Residue replacements in a nanobody against an archaeal HicB-like antitoxin

The starting design is a 112-residue nanobody that sits across helix and strand surfaces of its target, an archaeal protein containing a HicB-like antitoxin domain. All structures and binding outcomes here are predictions, with no measurements behind them.

Target: MNIEMENQLSCNVSIITEKIDDKLVYLARCEELGISDFGDTIEEALKHLKTSLNLLIKYDSSKAEPLKKMQPLFTTRLFL

Starting design: EVQLVESGGGLVQAGGSLRLSCVASGITSRLAFMAWYRQPPGNERDWVATIIGTFTEYADSVKGRFTVSRDNAKNTLYLQMNSLEPEDTATYYCWDGINDIWGQGTLVTVSS

Co-folded model of the target and the binder:
Amino acid sequence: MNIEMENQLSCNVSIITEKIDDKLVYLARCEELGISDFGDTIEEALKHLKTSLNLLIKYDSSKAEPLKKMQPLFTTRLFL
Amino acid sequence: EVQLVESGGGLVQAGGSLRLSCVASGITSRLAFMAWYRQPPGNERDWVATIIGTFTEYADSVKGRFTVSRDNAKNTLYLQMNSLEPEDTATYYCWDGINDIWGQGTLVTVSS
């Protein structure tokens, strides 16, 4: 059994497409904090979100606390 | 050249609305960390609002009346000001928190 000892922050990210000014973009949202960012590709949206999260944590360090737990989120669709 | 230019200020009656714009040029930060400040006549510059990604935060005095937003396609930061009061009279400045760059300001005068 391997143990990784690291003070690492992480978040669960959801990605959807949005139409902004007749252009389709990807919206990446950090579920724990509700902060989002956009990109023309999924990779770009994730990069921009990571930048915004790091800036937010620098601005208000208390925002890091929800990101210290590695608690994965699972989603599905339930038909009614 | 890197600069921020505010516009949209003017004279407005109490209870009215204005939308300020801040157009960024030569800036490559995508306006990821931006803020609005204001300086009332004869007073120090006060913080008004901050936007980081989609996170926003407001000074208590403007919460519920002012909304900060961004349009990355136009490289523009906005401040929507509703229910204006005479105490909102000030020169409004935008600030880029990554590059530590200020605009020259736009004057808002709210008459009673």

Numbering is sequential along each chain, not by an antibody scheme. The binder's F33 (CDR1), I52 and F55 (CDR2) and I98 (CDR3) cover a helical patch formed by target L55, L56 and Y59, while binder T50 and E57 hydrogen-bond to that tyrosine. On the strand, binder T54 pairs with target S36, and binder R30 forms a salt bridge with target D37. Each variant is compared with the current lead, initially this design.

The first variant, F55L, replaces a ring that rests against target I35, L56, Y59 and K63. If it is introduced, the predicted verdict is severe impairment of binding. No reliable pose emerges, perhaps because leucine cannot span the same surface.

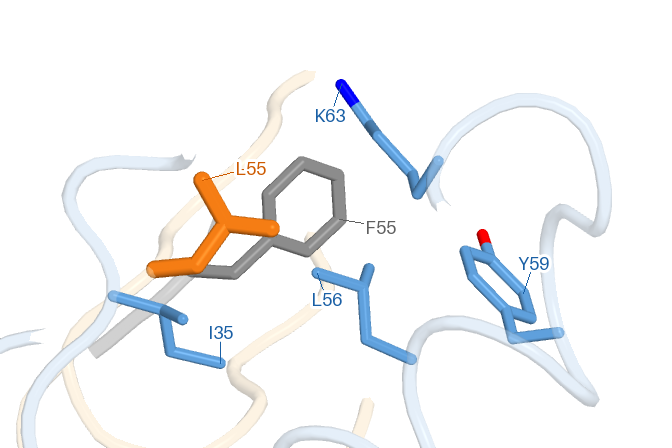
F55L, with the old side chain in gray, the new in orange, and target I35, L56, Y59 and K63 in blue. Each close-up shows one of several predicted models, with close polar atoms joined by dashes; the text counts only contacts that most of the models share.

A32L enlarges a CDR1 alanine that only grazes target L55. Evaluated computationally, it hurts binding badly. The binder's placement becomes uncertain, suggesting there is little room here.

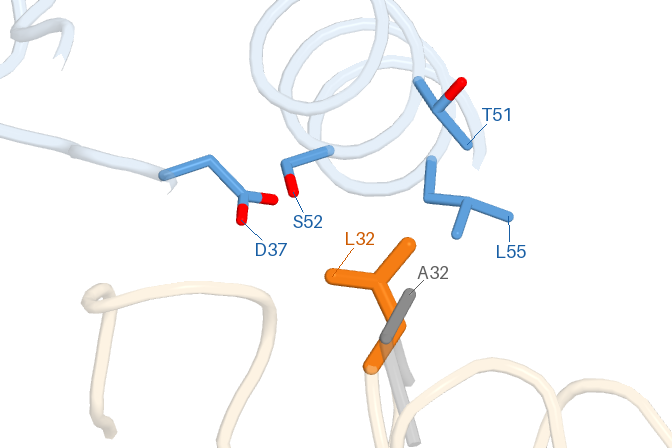
A32L beside target D37, T51, S52 and L55.

R30H replaces the arginine that pairs with target D37 and both hydrogen-bonds to and leans on target H48. It is flagged for a predicted affinity loss. Histidine touches both residues and hydrogen-bonds to D37, which also gains a salt bridge from binder R70. These apparently do not make up for the original charge pair.

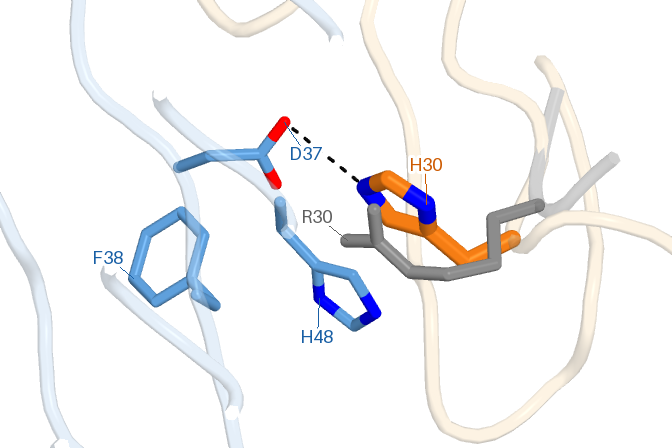
R30H beside target D37, F38 and H48.

F55I puts a branched aliphatic chain where the ring meets target I35, L56, Y59 and K63. I'd call it a heavy loser for predicted binding. No dependable pose is found, so hydrophobicity alone seems insufficient.

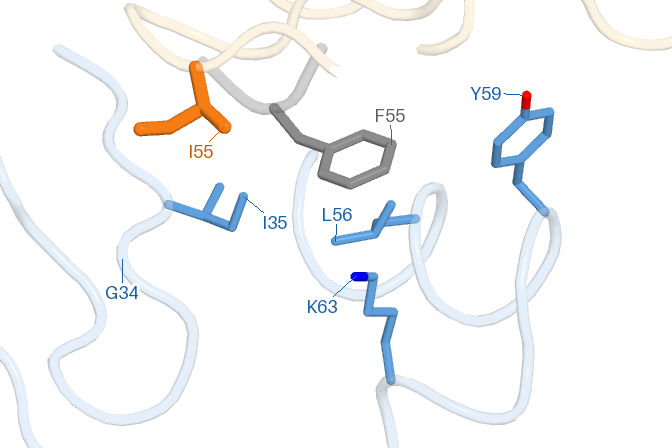
F55I beside target I35, L56, Y59 and K63.

F55V offers those same target residues a smaller side chain. The computed verdict is strongly destabilizing for binding. The pose is again unresolved, consistent with a need for phenylalanine's broad, flat face.

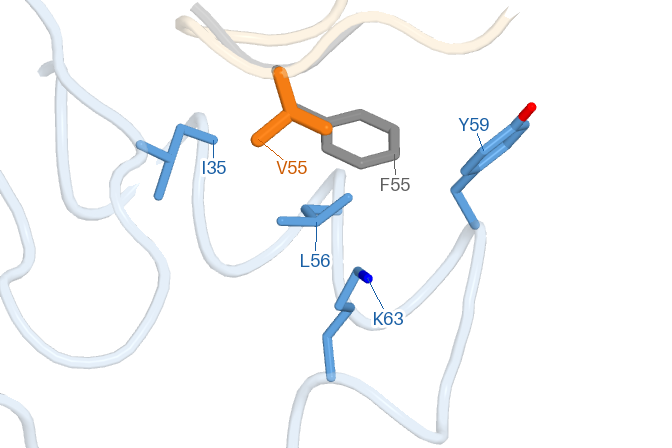
F55V laid onto the earlier design's pose, with target I35, L56, Y59 and K63.

I52V trims a carbon from a side chain nestled among target S52, L55, L56 and Y59. After it, the binder is expected to bind far more loosely. It has no convincing placement, which suggests that the fit against this helix is exacting.

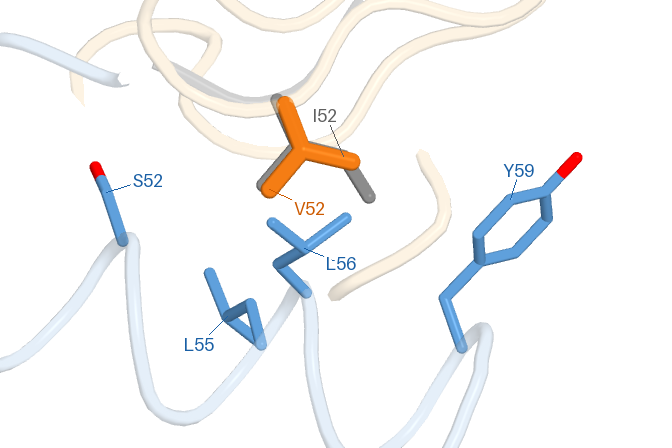
I52V beside target S52, L55, L56 and Y59.

F33W widens the CDR1 ring that lies on target L55 and Y59. With it, the predicted verdict is improved binding. Tryptophan keeps both contacts and reaches target K58, while binder E57 now also presses against target Y59. The larger ring probably covers more of the helix. This variant becomes the current lead.

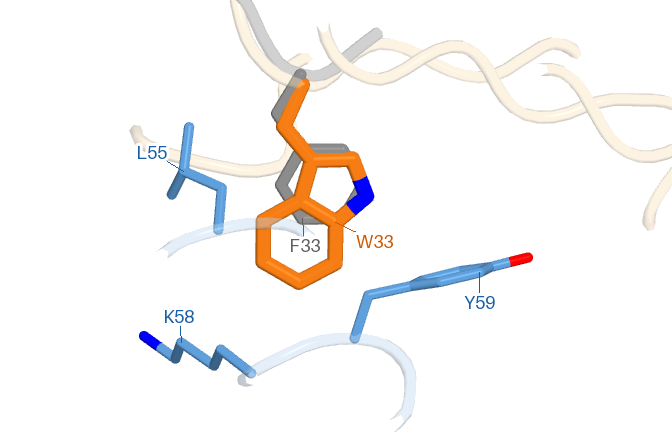
F33W beside target L55, K58 and Y59.

F55V returns with W33 in place, again removing the ring that touches target I35, L56, Y59 and K63. On evaluation, it greatly hurts modelled binding. No trustworthy pose results, so the tryptophan apparently cannot compensate.

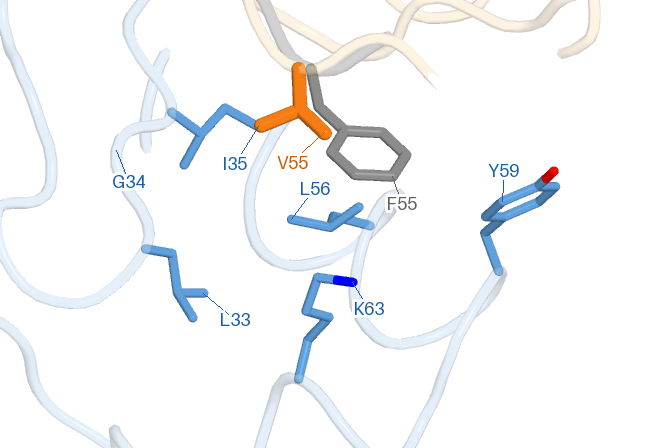
F55V beside target L33, G34, I35, L56, Y59 and K63.

T54K changes the CDR2 threonine that lies against target S36 and hydrogen-bonds to its backbone. The prediction flags a large affinity loss. The binder has no settled position, possibly because a long, charged side chain disrupts the close backbone pairing.

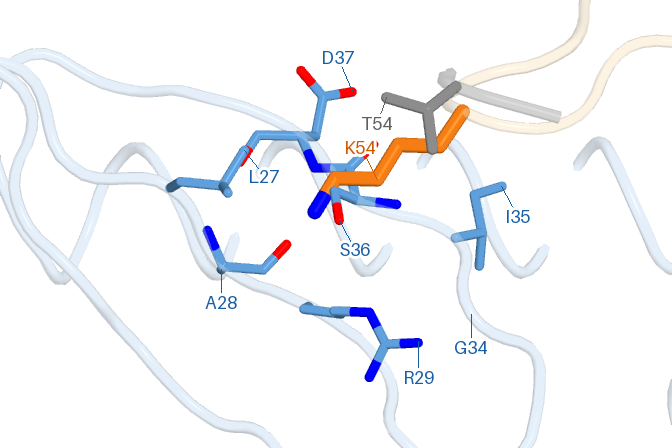
T54K laid onto the earlier design's pose, with target R29, I35, S36 and D37.

T54S keeps the hydroxyl beside target S36 and drops the methyl. I'd call it about neutral for predicted binding. Serine preserves the contacts and adds a hydrogen bond to S36, suggesting that either small hydroxyl residue serves. The current lead keeps threonine.

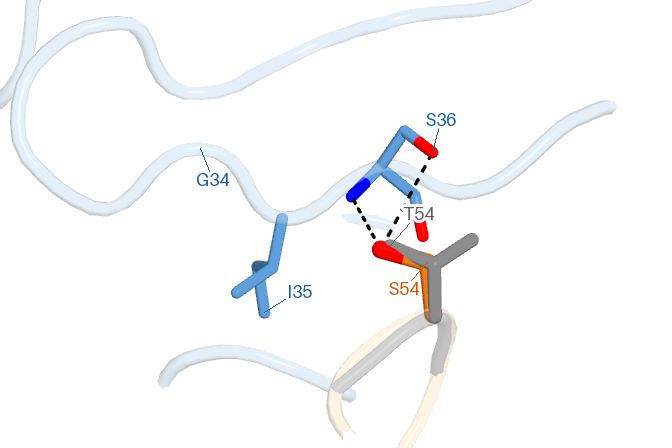
T54S beside target G34, I35 and S36.

A32S adds a hydroxyl to the alanine at the edge of target L55. The modelled verdict is sharply destabilizing for binding. Serine merely brushes target T51 and L55, and these contacts do not explain the loss.

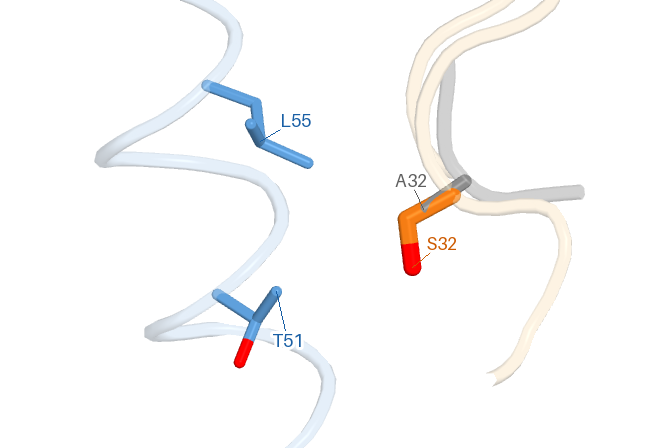
A32S beside target T51 and L55.

G53I gives a side chain to a CDR2 glycine in light contact with target S36, D37 and S52. Afterward, the binder is predicted to hold much more weakly. No reliable pose remains. Glycine may be needed to fit between strand and helix, or to let the loop turn.

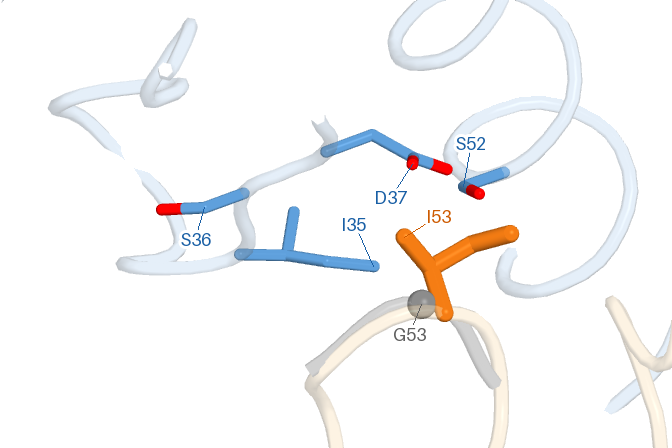
G53I laid onto the earlier design's pose, with target I35, S36, D37 and S52.

R30Q removes the charge from a residue that, in the current lead, pairs with target D37 and rests on target H48. If it is made, the expected verdict is greatly impaired binding. Glutamine touches and hydrogen-bonds to H48, but the salt bridge is gone, and binder W33 loses target K58. The missing charge pair is the likely main cause.

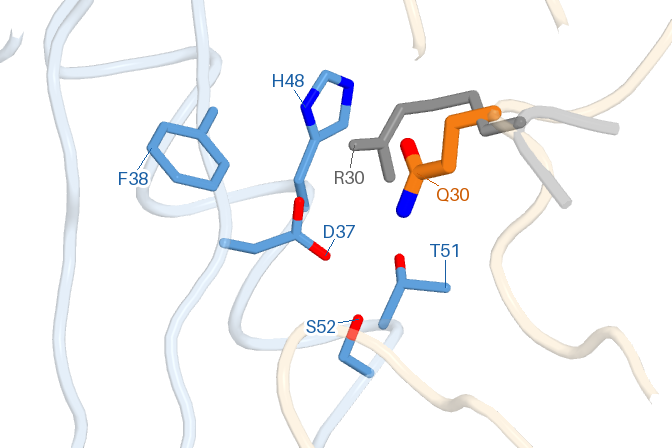
R30Q beside target D37, F38, H48, T51 and S52.

I52F brings a ring to the site bounded by target S52, L55, L56 and Y59. In the computed evaluation, it hurts binding severely. The pose is uncertain, and together with I52V this suggests a space closely matched to isoleucine.

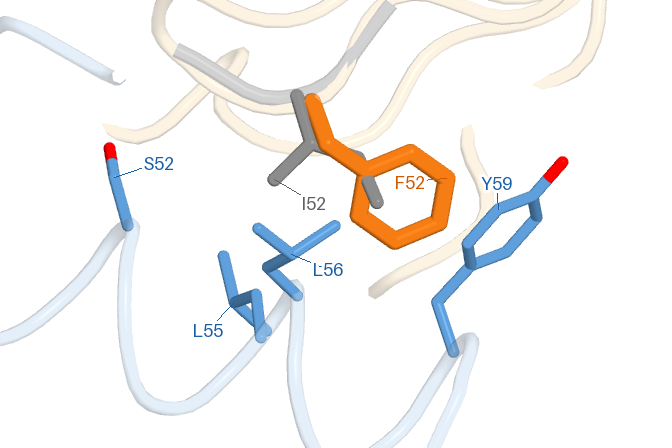
I52F laid onto the earlier design's pose, with target S52, L55, L56 and Y59.

I98V shortens the CDR3 residue that leans on target L55. It is flagged for a predicted affinity gain. Valine touches the same leucine, so the contacts leave the gain unexplained. The replacement joins F33W in the current lead.

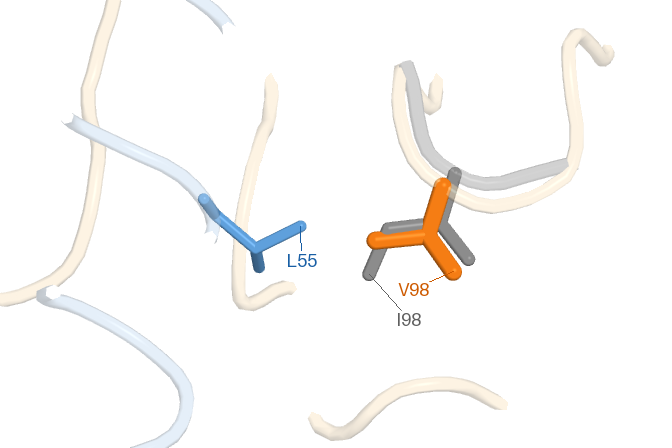
I98V beside target L55.

R30L puts a hydrophobic residue in place of the arginine that meets target D37 and H48. I'd call it a loser for predicted binding, by a wide margin. Leucine retains only the H48 contact, again pointing to the value of the salt bridge.

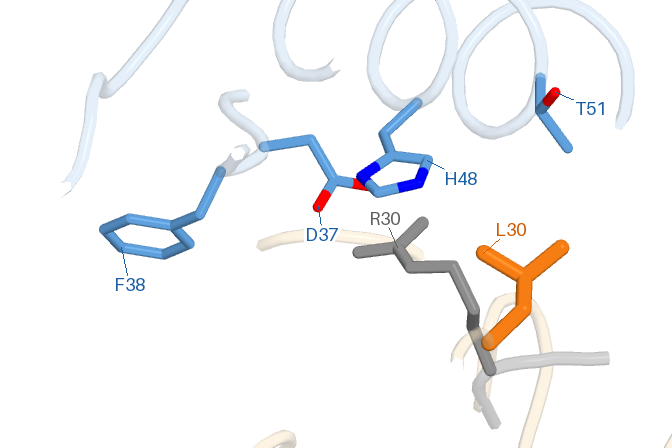
R30L beside target D37, F38, H48 and T51.

T50Q lengthens the CDR2 residue that touches and hydrogen-bonds to target Y59. The computed verdict is strongly destabilizing for binding. Glutamine keeps both interactions, but binder W33 loses target K58 and binder F55 loses target Y59. The longer chain probably disturbs its neighbors' packing.

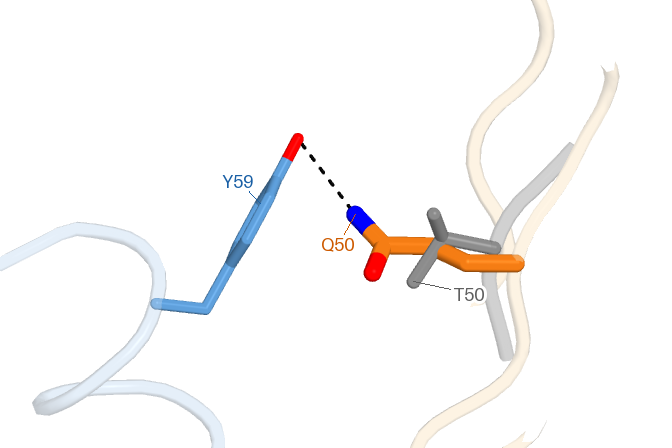
T50Q beside target Y59.

T50S takes the methyl off that same threonine next to target Y59. After it, the binder is expected to bind more loosely. Serine still touches and hydrogen-bonds to the tyrosine, so the contacts offer no clear reason, though threonine's branch may help hold the hydroxyl in place.

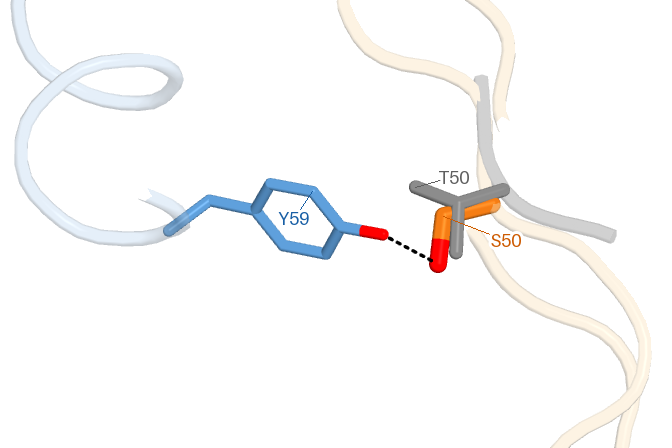
T50S beside target Y59.

The best design overall is F33W+I98V. It is predicted to bind far better than the starting design, with moderate confidence in the modelled interface.

Final design: EVQLVESGGGLVQAGGSLRLSCVASGITSRLAWMAWYRQPPGNERDWVATIIGTFTEYADSVKGRFTVSRDNAKNTLYLQMNSLEPEDTATYYCWDGVNDIWGQGTLVTVSS

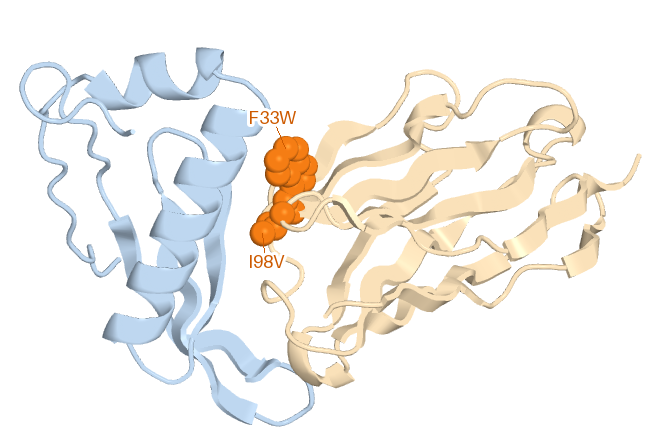
The final complex, with the target in pale blue, the binder in pale orange, and the F33W+I98V side chains as orange spheres.

For this target, the predictions favor closely fitted hydrophobic cover over its helical L55, L56 and Y59. On the binder, that means phenylalanine at 55, isoleucine at 52, valine at 98, and tryptophan at 33, which also reaches target K58. Around this core they favor arginine at 30 to pair with target D37, threonine at 50 to hydrogen-bond to target Y59, and threonine or serine at 54 along the backbone of target S36. Binder E57 also contacts Y59, but no variant tests it.

The predictions argue against aliphatic replacements for binder F55, shrinking or enlarging I52 or T50, giving up the charge of R30, and placing lysine at 54. They also favor leaving binder A32 and G53 small: a residue that makes little contact does not necessarily have room to grow.